Side-chain replacements in a minibinder against a bacterial DUF2200 domain-containing protein

The target was a bacterial DUF2200 domain-containing protein.

Target sequence: MDTVIYWFTGYDKEGLQAQLEKEVDIETFFAEAPQMHPNASKIKGVVCGVRVEEIADPLMQKIRWLDKLVDELAKGKAMEKVLRS

Starting binder sequence: SFRRRMIASIRKALAEAEAEAKEAKDPKEGKRTLNFLFLLLLKMIIKPGSYKSFINVLESLKSSHPEYKRVINHLIKEAKDFKKNHGGDSDDNQ

Backbone model:
């Protein structure tokens, strides 16, 4: 499950743990991400009643993009299909 | 499983915090709870936990972040309720 975070943000385990230990805010977490995945914009669909491609706030969209990936894994979708190519 | 259930609980709380942040007159206040829950979600994704480890994390966070005690107590209650419903069927209680 943590693989979706690494794919989405470009963090490795150590970099992710360091940011979590520092308790950075969400804006800093994404701003300091090594490489937001260029295929994140291919994440589409509904999560918690919200269509993620229609979210206007860039920060909220990133949160919901990740939420969508986690939801797909929880519903049994194969990792290679969750990670947009 | 317990990990999957608790991740779902945090994701639900995160959605509720987002909705409240949109209605907040003070955008900074609305974002504080959202920020807390997002980081908690990431912590739980990267460190798959037993019931005990999850409760220990939440109790520690309640001590260091008493401003979030209401949402933390809600998550603790959901964890206890889930364990109660599943703990009676297994000799190996996680």
């Amino acid at each position: 499950m943590d693989t979706v975070i690494y794919w989405f943000t470009g963090y490795d385990k150590e970099g992710l743990q360091a940011q979590l230990e520092k308790e950075v805010d969400i804006e800093t977490f994404f701003a300091e991400a090594p490489q937001m995945h260029p295929n994140a914009s291919k994440i589409k669909g509904v999560v918690c009643g919200v269509r993620v491609e229609e979210i206007a706030d860039p920060l909220m969209q990133k949160i919901r993009w990740l939420d969508k990936l986690v939801d797909e894994l929880a519903k049994g979708k194969a990792m290679e299909k969750v990670l947009r190519s | 499983s317990f990990r999957r259930r608790m991740i779902a609980s945090i994701r639900k709380a995160l959605a509720e915090a987002e909705a409240e942040a949109k209605e907040a007159k003070d955008p900074k206040e609305g974002k504080r709870t959202l920020n807390f829950l997002f980081l908690l979600l990431l912590k739980m994704i990267i460190k798959p936990g037993s019931y005990k480890s999850f409760i220990n994390v939440l109790e520690s966070l309640k001590s260091s972040h008493p401003e979030y005690k209401r949402v933390i107590n809600h998550l603790i209650k959901e964890a206890k309720d889930f364990k109660k419903n599943h703990g009676g069927d297994s000799d190996d209680n996680q």

All structures and outcomes described here were computed rather than measured.

The first candidate combined A15E, F38Q and H65N. Binder Ala15 (first helix) had touched target Cys48, Phe38 (second helix) had nestled among target Ile26, Phe29, Phe30, Ile63 and Leu66, and the loop residue His65 had hydrogen-bonded to target Glu23. Introduced into the starting design, these replacements produced a large loss in predicted binding. The pose shifted, Asn65 disengaged and Gln38 retained only target Ile63, suggesting that a polar amide suited this hydrophobic pocket poorly.

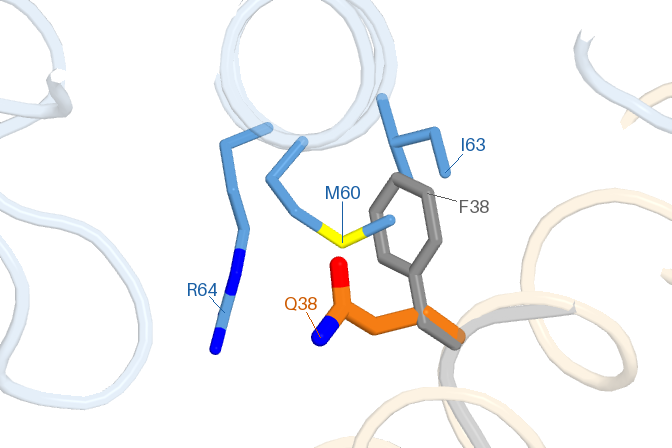
F38Q near target Met60, Ile63 and Arg64, with the old binder superposed on the new pose (old side chain gray, new orange, target residues blue). Throughout, dashed lines are the polar contacts of just the one model drawn; the text goes by what most predictions agree on, which may be fewer bonds.

R4Q and H65F replaced binder Arg4, which grazed target Ala74 from the first helix, and His65, the partner of target Glu23. The variant's predicted affinity sank below the running best. Gln4 made no lasting contact, and Phe65, unable to hydrogen-bond, only brushed Glu23, which may account for the decline.

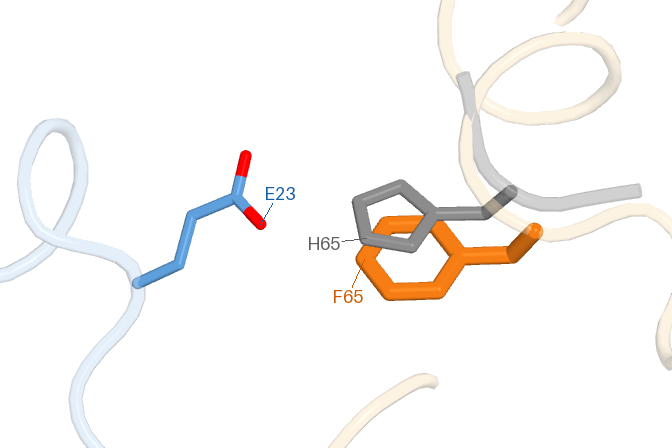
H65F beside target Glu23.

R4N and I45K altered binder Arg4 again, along with Ile45, which rested on target Met1, Asp2 and Ile5 from the second helix. The variant was predicted to bind far less strongly. No reliable pose emerged; a charge beside the nonpolar Met1 and Ile5 was a plausible cause.

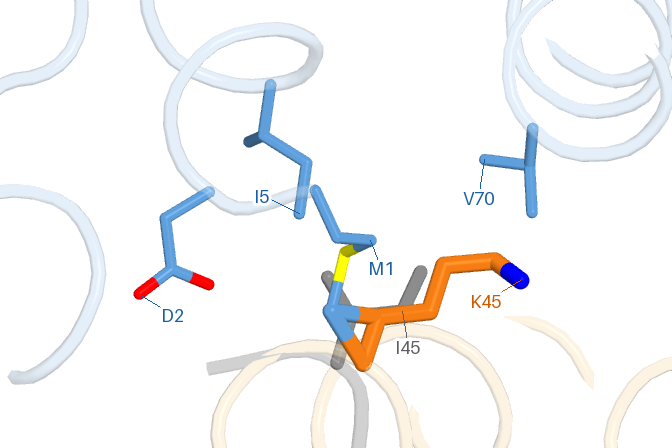
I45K with target Met1, Asp2, Ile5 and Val70.

N35D, F38T and L39D all lay in the binder's second helix. Asn35 had touched target Asp25 and Ile26 and hydrogen-bonded to the latter's backbone, Phe38 had filled the pocket, and Leu39 had met target Leu20 and Glu23. This binder was a much weaker predicted hit than the running best. In a shifted pose, Asp35 lost the hydrogen bond, Thr38 reached only target Met60 and Ile63, and Asp39 met Ile26. Underfilling the pocket and adding acids near an acidic loop probably both contributed.

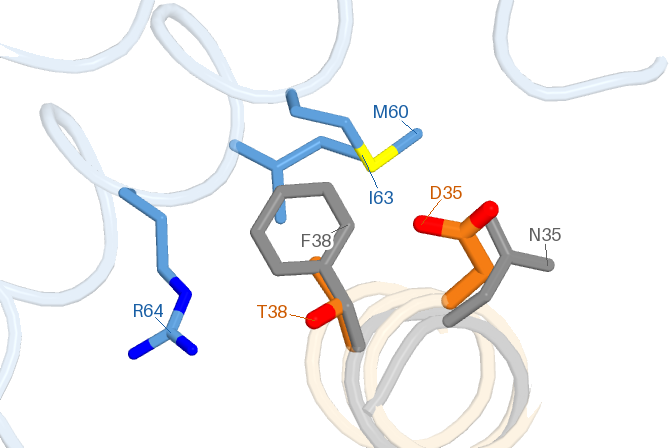
F38T and N35D near target Met60, Ile63 and Arg64, with the old binder superposed on the new pose.

E18M, I45L and I46T came next. Binder Glu18 (first helix) had touched target Met60 and formed a salt bridge with Arg64, Ile45 had lain against target Met1, Asp2 and Ile5, and Ile46 against target Leu16 and Leu20. Put simply, the replacements made the binder stick more tightly in the model, and it became the running best. Met18 lay across target Met60, Ile63 and Arg64, Leu45 exchanged Asp2 for Val70, and Thr46 made only glancing contacts. Added nonpolar packing may have outweighed the lost salt bridge, although no replacement was tested alone.

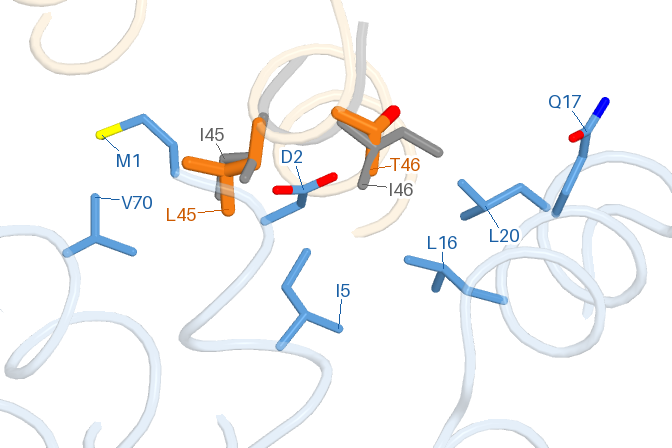
I45L and I46T with target Met1, Asp2, Ile5, Leu16, Leu20 and Val70.

R4A, L42D and H65F replaced binder Arg4, now hydrogen-bonded to the backbone of target Ala74; Leu42, seated on target Ile5, Leu20 and Phe29 from the second helix; and His65, still paired with target Glu23. Carrying them, the binder was severely impaired in predicted binding relative to the running best. It could not be placed reliably. Burying a carboxylate at position 42 was probably costly, and both hydrogen-bonding side chains were also gone.

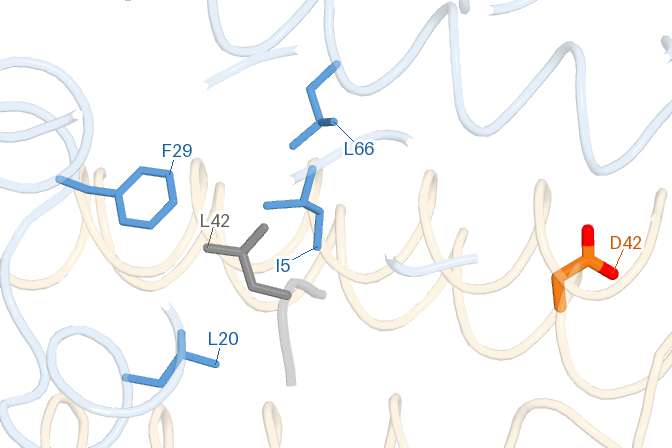
L42D against target Ile5, Leu20, Phe29 and Leu66, with the variant superposed on the earlier pose.

M18F, K43P and L45K changed binder Met18, which covered target Met60, Ile63 and Arg64; Lys43, which now just reached target Leu20; and Leu45, which lay on target Met1, Ile5 and Val70. Together they produced a large loss in predicted binding. The pose was uncertain, but proline could have disrupted the second helix, and lysine again brought charge to a nonpolar patch.

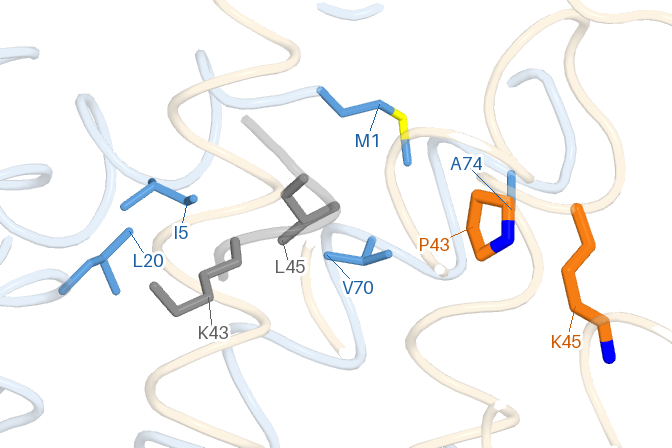
L45K and K43P near target Met1, Ile5, Leu20, Val70 and Ala74, with the variant superposed on the earlier pose.

R4Y, F38L and L45K affected binder Arg4 at the backbone of target Ala74, Phe38 in the pocket and Leu45 on its nonpolar patch. Predicted affinity fell far below the running best, and no dependable complex was obtained. Leucine may have underfilled the pocket, but Lys45 could equally have been responsible.

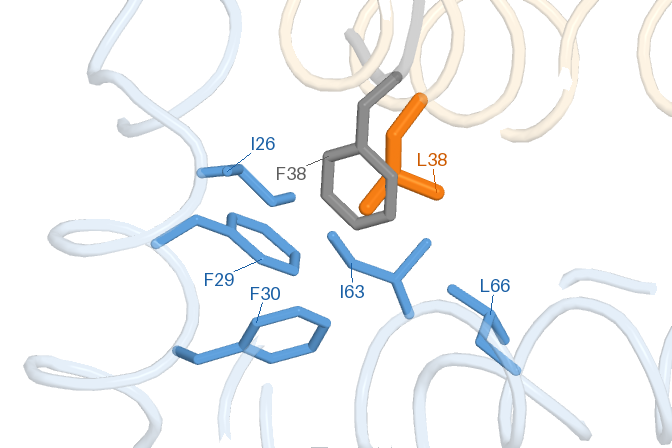
F38L among target Ile26, Phe29, Phe30, Ile63 and Leu66.

I7L, N35L and L39S replaced binder Ile7 (first helix), which touched target Met1; Asn35, bonded to the backbone of target Ile26; and Leu39, which leaned on target Glu23. The variant was expected to bind much less strongly. Its placement was unresolved, though leucine could not have reproduced the hydrogen bond of Asn35, and serine offered little surface for packing.

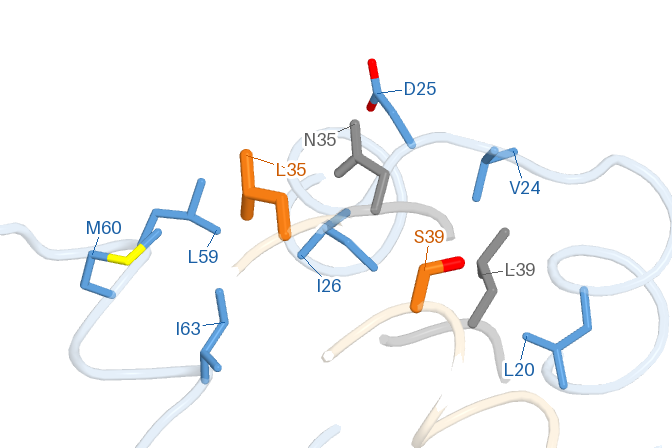
N35L and L39S near target Leu20, Val24, Asp25, Ile26 and Met60.

N35R and L45F enlarged binder Asn35, beside target Asp25 and Ile26, and Leu45, beside target Met1, Ile5 and Val70. The result was a far weaker predicted hit than the running best, with no trustworthy pose. Either side chain may have been too bulky, so hydrophobicity alone might not suffice at position 45.

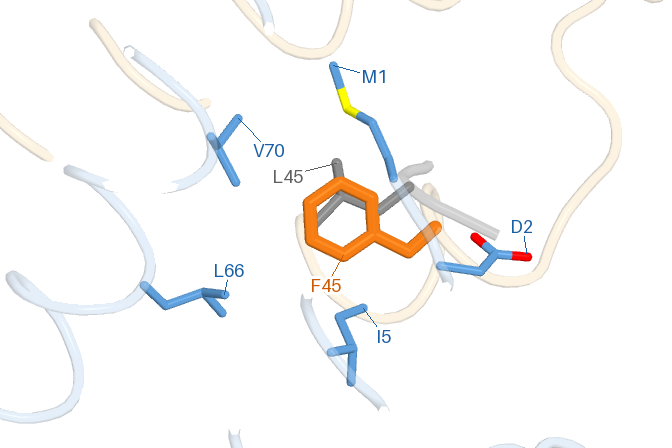
L45F with target Met1, Asp2, Ile5, Leu66 and Val70.

R11E and L45Q altered binder Arg11 (first helix), which formed salt bridges with target Asp67 and Asp71 and touched Val70, and Leu45 on its nonpolar patch. These replacements made the modelled binder stick far less tightly. Glu11 sat close to both aspartates, presumably turning attraction into repulsion, while Gln45 lost contact with target Met1.

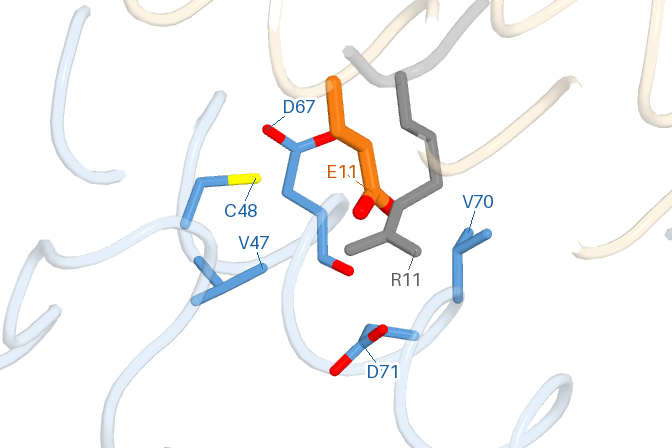
R11E facing target Asp67, Val70 and Asp71.

R3K and L34M replaced binder Arg3 (first helix), which touched target Met1, and Leu34 (second helix), which touched target Ile26 and Met60. Carrying them, the binder improved in predicted binding and became the running best. Lys3 kept Met1, although binder Ile7 lost it, and Met34 additionally reached target Ile63. The flexible methionine may have fitted the pocket's rim better, but its effect was not isolated.

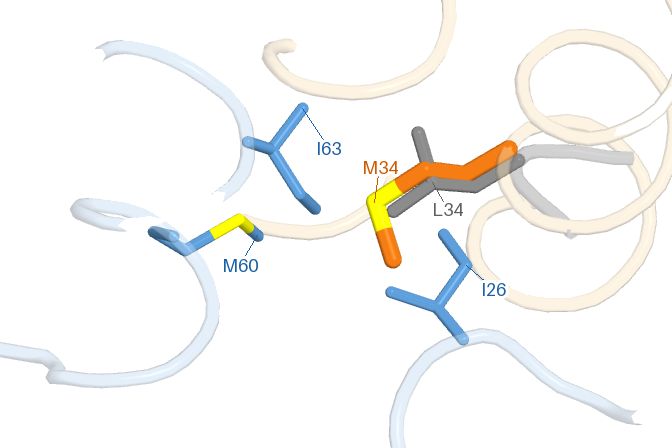
L34M with target Ile26, Met60 and Ile63.

K3F and F38H changed binder Lys3, beside target Met1, and the pocket residue Phe38. Introduced into the running best, they produced a steep loss in predicted binding. Phe3 found no stable partner, and His38 kept target Ile26 and Ile63 but lost Phe29, Phe30 and Leu66. A smaller, polar ring was apparently a poor substitute for phenylalanine.

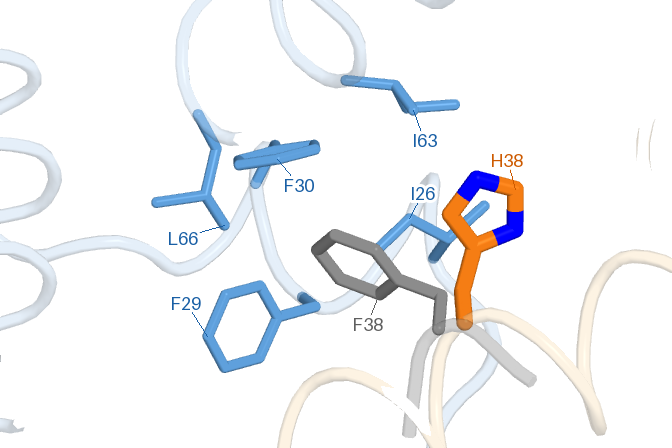
F38H among target Ile26, Phe29, Phe30, Ile63 and Leu66.

F38A and L61F replaced binder Phe38 in the pocket and Leu61, which skimmed target Glu23 from the third helix. The variant's computed affinity dropped well below the running best. Phe61 settled against Glu23, but Ala38 reached only target Ile26 and Ile63, probably leaving a cavity for which contacts gained elsewhere could not compensate.

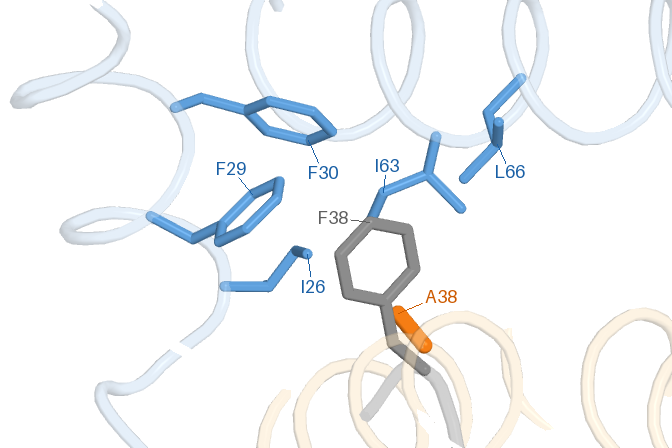
F38A among target Ile26, Phe29, Phe30, Ile63 and Leu66.

A15Q, N35Y and L45K altered binder Ala15 at target Cys48, Asn35 at target Asp25 and Ile26, and Leu45 at target Met1, Ile5 and Val70. This variant was predicted to bind far less strongly and lacked a well-defined pose. Tyrosine may have crowded the site of the backbone hydrogen bond, though every candidate containing Lys45 had fared similarly.

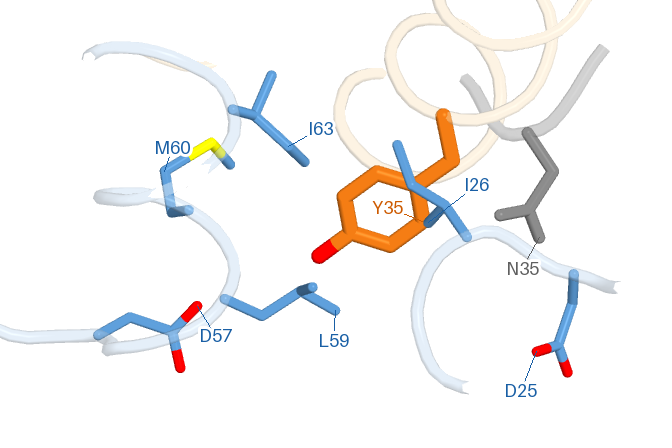
N35Y near target Asp25, Ile26, Met60 and Ile63.

G30A, K43D and G49I replaced binder Gly30 (second helix) and Gly49 (a loop), neither in steady contact with the target, and Lys43, which grazed target Leu20. This binder was a stronger predicted hit and became the running best. Ala30 and Ile49 stayed clear of the target, Asp43 still only grazed Leu20, and binder Met34 no longer reached target Ile63. The contacts did not explain the gain; replacing glycines may have stiffened the binder.

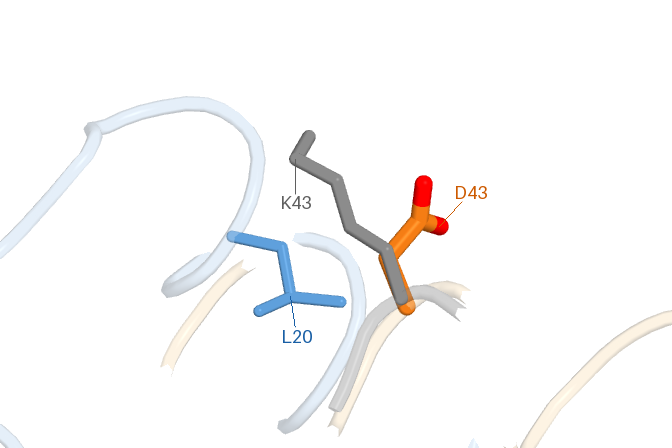
K43D beside target Leu20.

That candidate was the best overall, with a confidently modelled interface and far better predicted binding than the start. It carried R3K, E18M, G30A, L34M, K43D, I45L, I46T and G49I.

Final binder sequence: SFKRRMIASIRKALAEAMAEAKEAKDPKEAKRTMNFLFLLLLDMLTKPISYKSFINVLESLKSSHPEYKRVINHLIKEAKDFKKNHGGDSDDNQ

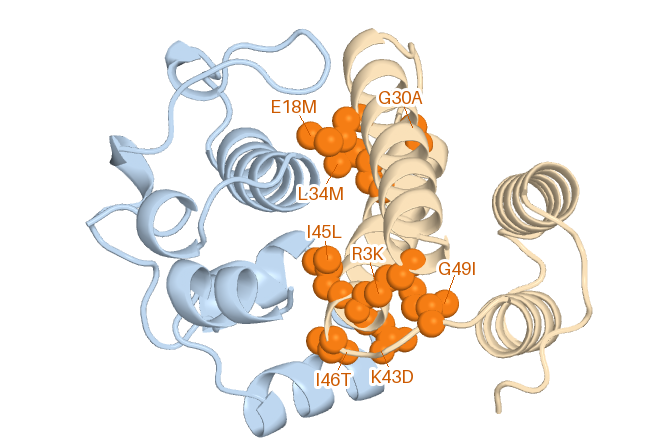
The final complex, with the target pale blue, the binder pale orange and side chains differing from the start as orange spheres.

Although replacements were always tested in groups, the predictions favored a hydrophobic core on the binder's second helix: Phe38 in the pocket of target Ile26, Phe29, Phe30, Ile63 and Leu66, Leu42 on target Ile5, Leu20 and Phe29, and a medium-sized aliphatic residue such as Leu45 on target Met1, Ile5 and Val70. Around it they favored methionines at binder positions 18 and 34 near target Met60, a small Ala15 at target Cys48, and Leu39 at target Leu20 and Glu23. The preferred polar anchors were binder Arg11 against target Asp67 and Asp71, Asn35 at the backbone of target Ile26, and His65 at target Glu23. The predictions disfavored candidates with smaller or polar residues at binder position 38, charge at 42, polar or bulky residues at 45, substitutes for Asn35, an acid at 11 or proline within the second helix.